Biochemist: The target is a bacterial four helix bundle protein.

Target sequence: MGEEKENVVCDKSYAFALRIVKLYKFLTEEQKEFVLAKQLLRSGTSIGANVEEAIAASSKADFVHKLNIAAKEARETSYWLRLLKDSQYLPEKAFDSIHEDCMQVRKIISKILITMKANS

Starting minibinder sequence: SNEKAIRKLLNMIEKAAKEDAFDDEFFDEFFDAFSNADLSADEWQAIGIGFIDIVDKKINSSSSDKAQDILEEFSEQFSEHYDAKFGADSQ

Folding the sequences together gives this model.
Amino acid sequence: MGEEKENVVCDKSYAFALRIVKLYKFLTEEQKEFVLAKQLLRSGTSIGANVEEAIAASSKADFVHKLNIAAKEARETSYWLRLLKDSQYLPEKAFDSIHEDCMQVRKIISKILITMKANS
Amino acid sequence: SNEKAIRKLLNMIEKAAKEDAFDDEFFDEFFDAFSNADLSADEWQAIGIGFIDIVDKKINSSSSDKAQDILEEFSEQFSEHYDAKFGADSQ
């Protein structure tokens, strides 16, 4: 049960990071937006990086710490996505799709943090 | 007994869900009561699962963004208090 959730969050956060990279290319190459795009890229790819560090953690305290960082990066990513949509750099259809993926990753991380027994 | 404390905690969650009152005052009161209840790790997990069930059932029917924000506030505070209470014992 805990290993299955860890596999899911790893897979989902990596797939999300790949979508963020594609969105970064769209923003820089087609929309000519470079500043907010860089912020989105950093936060959006950091989610999976911190999930990977959590999986490799040697203590439960370190696991929880790394997942809380991933959760904070995911909340920040949601902010950048909304800002890019509301500033009309990101079409609403594209926003709806990738924001739903972000919210799914956020929900999975939150549920792991609440159950606390996912890896025992 | 811990059954009374668990019932009180779950009732606080149900009331907040009914009143749409998952605010700072709720979280302060809830986690103060939660910490003082001297619950085991298994009882903490039961409360956490109960919170998820209530929030998913009552809030998600109207707004997924709001439900997720509530879930994240709870998960952050839950994990911090859990770590403070069980960190050395949960390794």

Structural biologist: All structures and effects here are computed predictions, untested by experiment.

Biochemist: What does the binder mutation D42->K do?

Structural biologist: D42, in helix 3, has no lasting contact with the target. Lysine is predicted to destabilize the complex, so the starting design stays. The variant cannot be placed reliably, leaving repulsion from nearby target K117 only a guess.

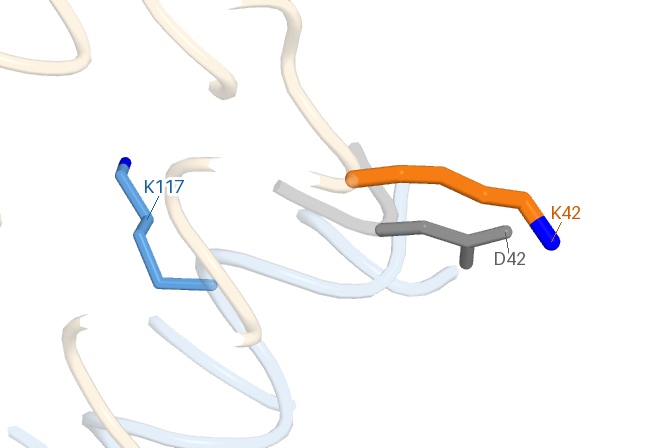
D42->K near target K117, with the old side chain gray, the new one orange and target residues blue. Dashes in these pictures mark polar contacts in a single prediction; only those that persist from model to model count as bonds in the text.

Biochemist: And A41->P, next door?

Structural biologist: A41 also lacks a steady target partner. The modelled interaction gets stronger, and this variant becomes the current lead. Proline adds no contact, and binder L71 leaves target S110, so the contacts don't explain the gain. Proline may steady the start of helix 3.

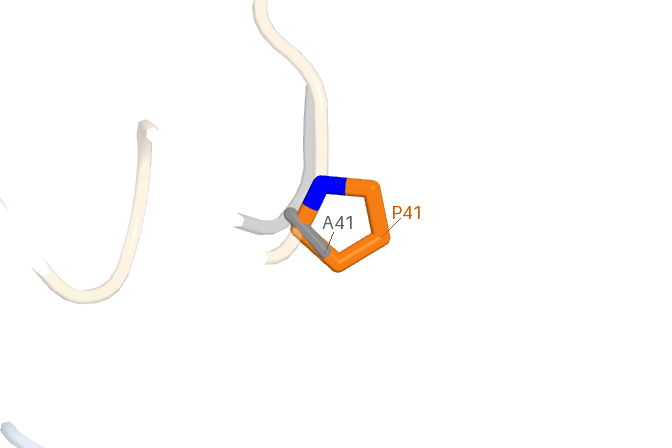
A41->P, with no target residue close enough to draw.

Biochemist: What about D56->Y?

Structural biologist: D56, in helix 3, just grazes target K111 in the current lead. Tyrosine is predicted to be strongly deleterious. No dependable pose emerges, but a bulky, neutral ring plausibly suits this positively charged patch less than a small acid does.

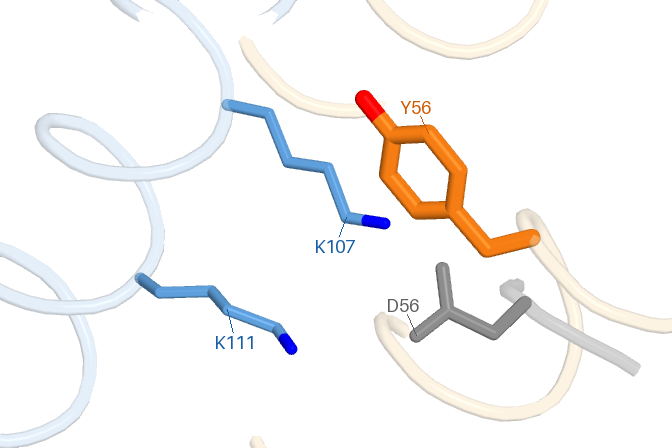
D56->Y beside target K107 and K111.

Biochemist: How does I52->V fare?

Structural biologist: I52, in helix 3, rests against target K111 and I114. The modelled interaction gets much weaker, and the binder's placement becomes uncertain. Valine is one carbon smaller and probably leaves that space underfilled.

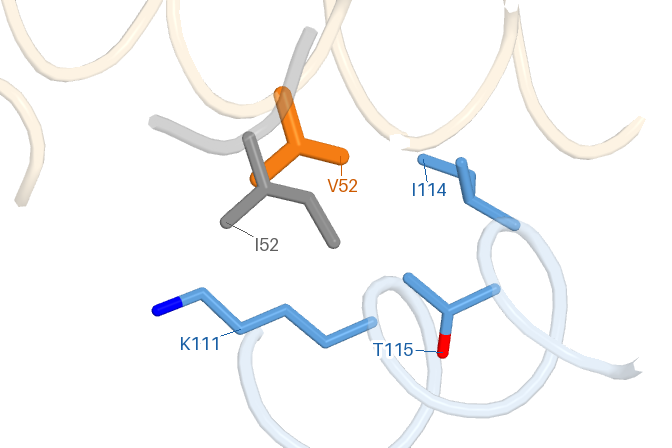
I52->V with target K111, I114 and T115.

Biochemist: What happens with Q68->V, in helix 4?

Structural biologist: Q68 lies against target M103, R106 and K107, hydrogen bonding to the R106 backbone and to target S110. Valine is predicted to stabilize the complex greatly, and joins P41 in the current lead. It keeps the packing without those hydrogen bonds, and the binder shifts. Binder N60 gains a hydrogen bond to target K107, while binder D65 and L71 meet target M103 and K107, respectively. Some packing at target S110, I114 and T115 is lost. A compact nonpolar group probably fits better against the methionine and the hydrocarbon stems of the basic residues.

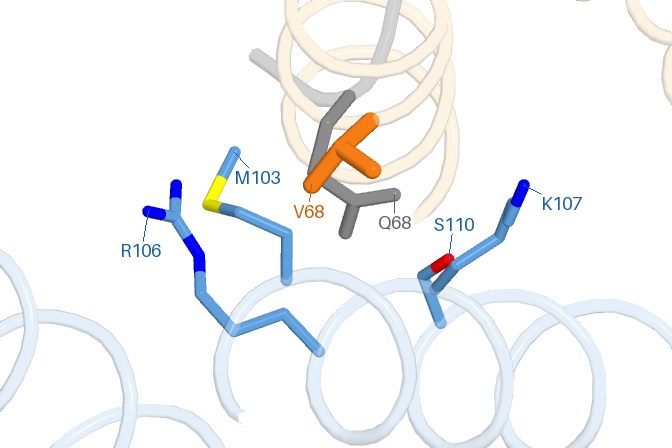
Q68->V among target M103, R106, K107 and S110.

Biochemist: And S75->A?

Structural biologist: Binder S75, in helix 4, touches target I114. The mutation is predicted to be neutral, so serine stays. Alanine makes the same contact, suggesting that the hydroxyl contributes little.

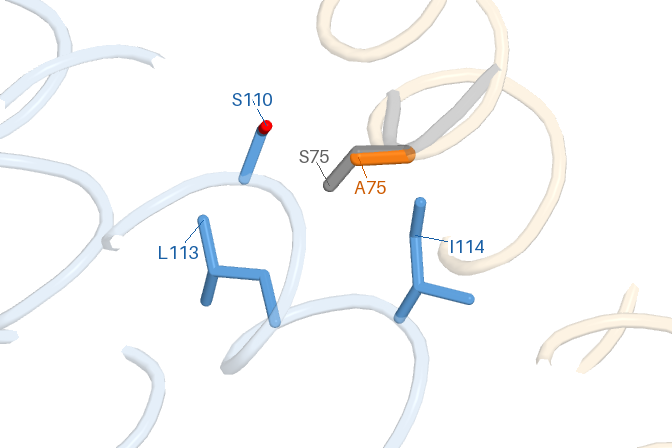
S75->A with target S110, L113 and I114.

Biochemist: What does E72->D change?

Structural biologist: E72, in helix 4, leans on target R75 and forms a salt bridge with target R106. Aspartate is predicted to destabilize the complex severely. It pairs with both arginines, but the binder moves: its S75 gains contacts, while its L71 loses target K107 and K111 and its F78 loses target K117. The shorter acid may reach its partners at the expense of packing elsewhere.

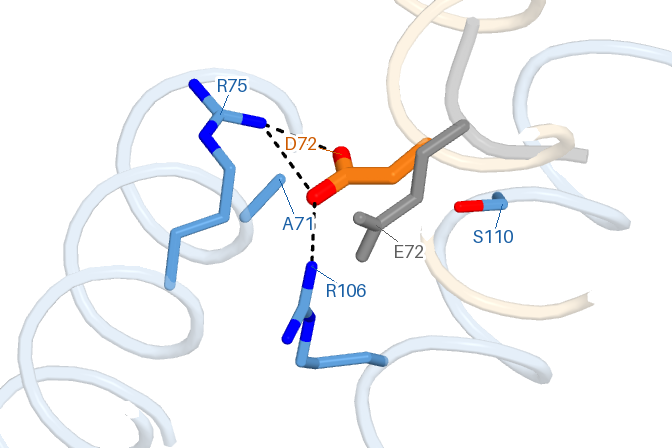
E72->D with target A71, R75, R106 and S110.

Biochemist: Back at position 52, what about I52->F?

Structural biologist: Isoleucine still sits against target K111 and I114. With phenylalanine, the modelled interaction gets far weaker. The ring contacts target K107 and K111 but misses I114. Binder D56 switches its salt bridge from K111 to K107, and binder N60 loses its hydrogen bond. Together with valine, this suggests a site sensitive to both size and shape.

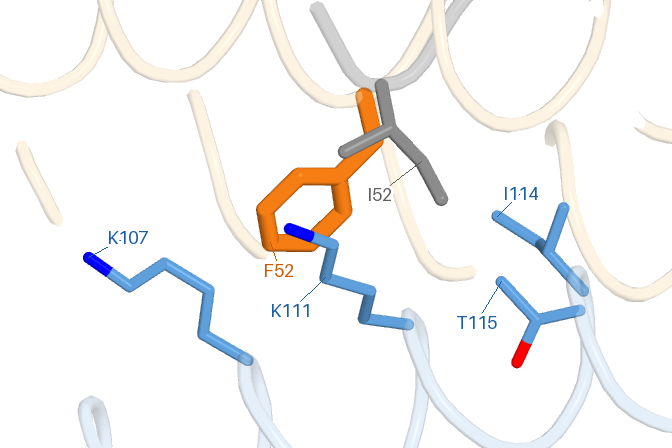
I52->F among target K107, K111, I114 and T115.

Biochemist: How about I49->R?

Structural biologist: I49, in helix 3, only brushes target T115. Arginine is predicted to be deleterious. It settles against T115, but binder Q45 loses its hydrogen bond to that residue's backbone, which may outweigh the added packing.

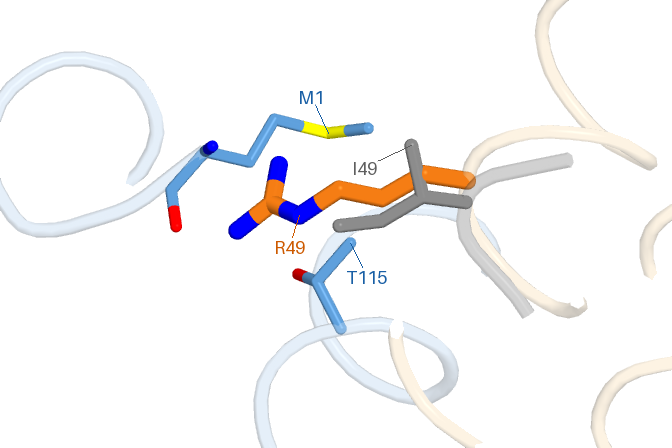
I49->R near target M1 and T115.

Biochemist: What follows from D69->P?

Structural biologist: D69, in helix 4, forms a salt bridge with target R106. The modelled interaction is essentially unchanged, and aspartate stays. Proline has no stable target contact and binder D65 leaves target M103, but binder S64 gains hydrogen bonds to target E100 and Q104, perhaps compensating.

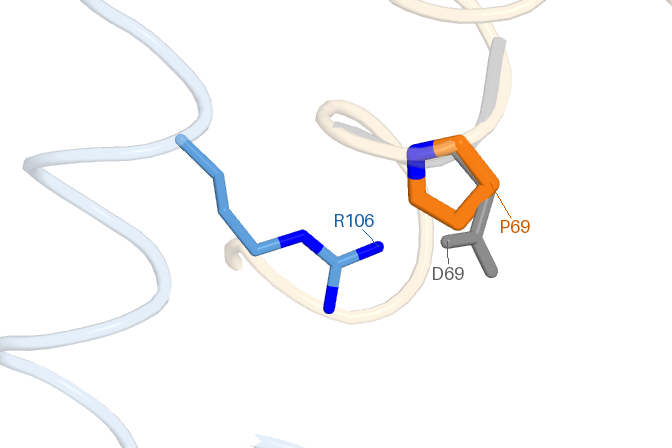
D69->P beside target R106.

Biochemist: And A67->S?

Structural biologist: A67, in helix 4, makes no persistent target contact. Serine is predicted to be neutral and is not carried forward. It merely skims target K107, probably too lightly to matter.

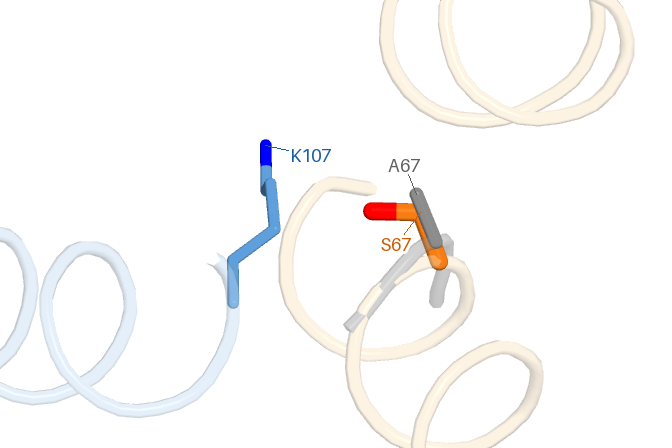
A67->S near target K107.

Biochemist: What does the charge reversal K66->E do?

Structural biologist: K66, also in helix 4, has no regular partner on the target. The mutation is predicted to destabilize the complex. Glutamate finds no partner either, though the hydrogen bond from binder N60 to target K107 disappears. The effect seems indirect, and its cause is unclear.

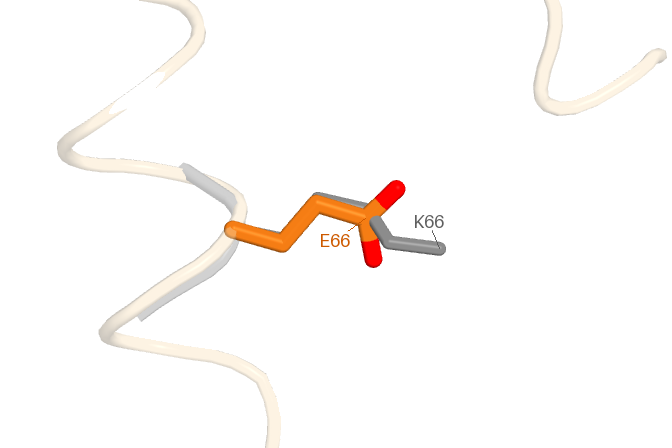
K66->E, with no target residue within drawing range.

Biochemist: How does W44->F compare?

Structural biologist: W44, in helix 3, makes glancing contact with target A118. The modelled interaction gets weaker. Phenylalanine touches just as lightly, while binder Y82 trades packing against A118 for a hydrogen bond to the backbone of target K117. The larger tryptophan may help position neighboring binder residues.

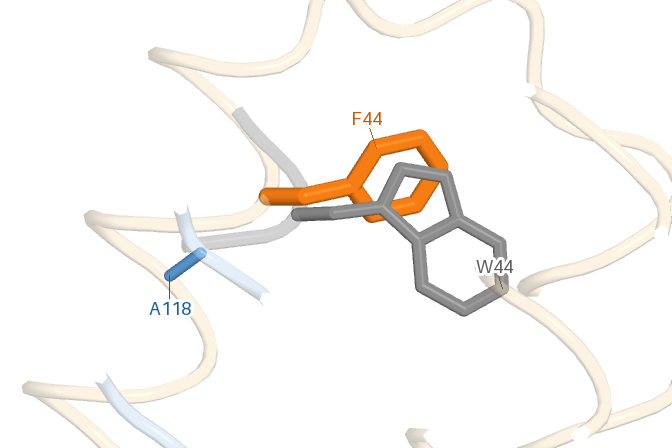
W44->F near target A118.

Biochemist: What about D56->R?

Structural biologist: In the current lead, D56 forms a salt bridge with target K111. Arginine is predicted to be highly deleterious, with no trustworthy pose. Like tyrosine, it replaces a small acid with a large side chain, and its positive charge probably also repels the target's lysines.

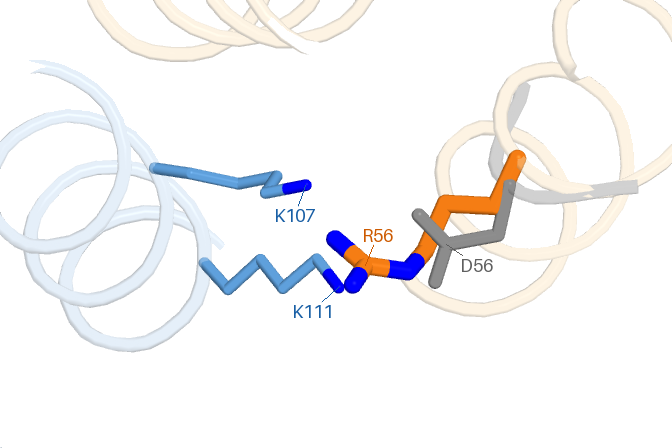
D56->R laid onto the earlier design's pose, with target K107 and K111.

Biochemist: And L71->H?

Structural biologist: L71, in helix 4, nestles against target K107 and K111. Histidine makes the modelled interaction much weaker. It retains only K107, so a polar ring seems a poor substitute for leucine along the lysines' hydrocarbon stems.

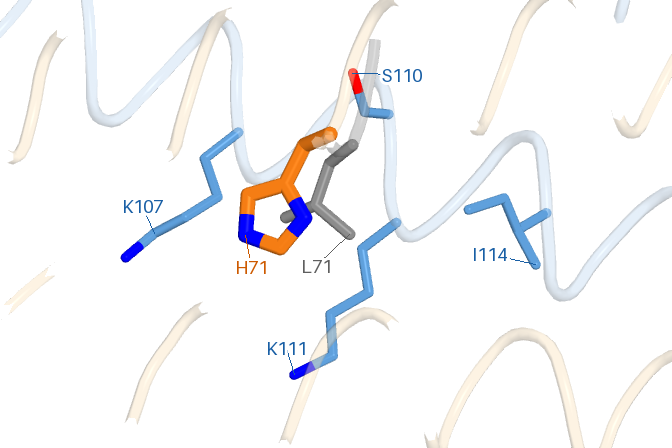
L71->H among target K107, S110, K111 and I114.

Biochemist: What happens with D65->I?

Structural biologist: D65, early in helix 4, contacts target M103. Isoleucine is predicted to destabilize the complex. It keeps that contact, and binder D89 newly touches target A61, so the contacts offer no clear explanation.

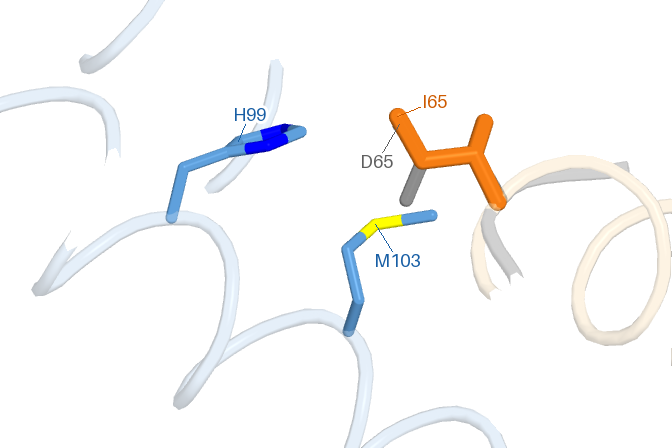
D65->I with target H99 and M103.

Biochemist: How about D69->E?

Structural biologist: D69 still pairs with target R106. Lengthening it is predicted to be neutral, so the current lead stands. Glutamate hardly reaches the arginine, suggesting, as proline does, that this salt bridge is dispensable.

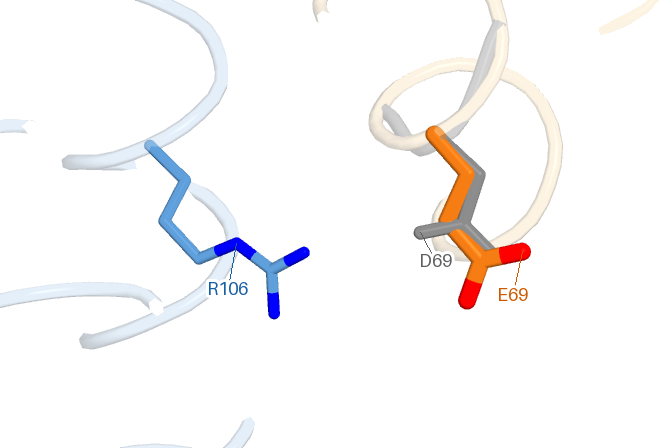
D69->E beside target R106.

Biochemist: And F74->V?

Structural biologist: F74, in helix 4, presses against target I114. Valine is predicted to be deleterious. It keeps that contact, and binder L71 also reaches I114, but binder F78 loses target K117 and A118. The aromatic bulk may support F78, one turn along the helix.

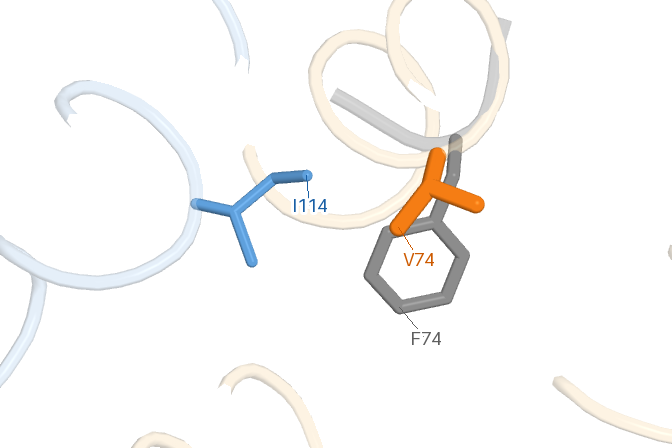
F74->V beside target I114.

Biochemist: Which design comes out best overall?

Structural biologist: The A41->P/Q68->V variant, whose modelled interaction is far stronger than the starting design's and whose interface is predicted with confidence.

Its sequence: SNEKAIRKLLNMIEKAAKEDAFDDEFFDEFFDAFSNADLSPDEWQAIGIGFIDIVDKKINSSSSDKAVDILEEFSEQFSEHYDAKFGADSQ

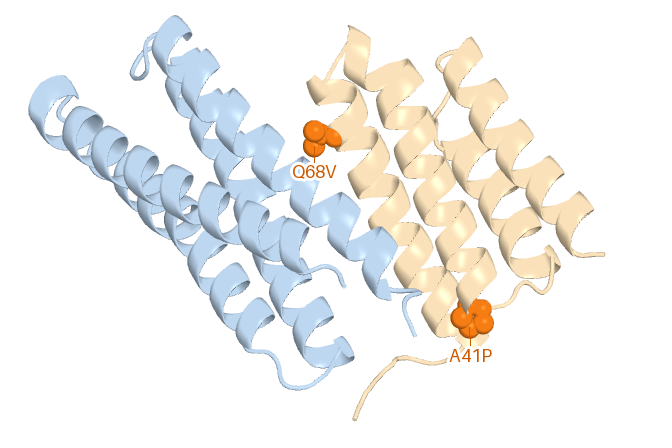
The whole final complex, with the target pale blue, the binder pale orange and side chains that differ from the start as orange spheres.

Biochemist: So what does this target want from a binder?

Structural biologist: The predictions favor close-fitting nonpolar groups on binder helices 3 and 4, covering target M103, I114 and the stems of K107 and K111. On the binder, that means valine at 68, isoleucine at 52, leucine at 71 and phenylalanine at 74. They also favor acids of suitable reach: aspartate at 56 for target K111, and glutamate at 72 for target R106. Binder P41 and W44 seem to help indirectly, while positions 67, 69 and 75 tolerate the mutations tried.

The predictions most strongly disfavor resizing binder I52, shortening E72, putting histidine at 71 or replacing D56 with a bulky neutral or basic residue. They also argue against arginine at 49, isoleucine at 65 and charge reversals at 42 and 66, even though those last two positions have no steady partner on the target.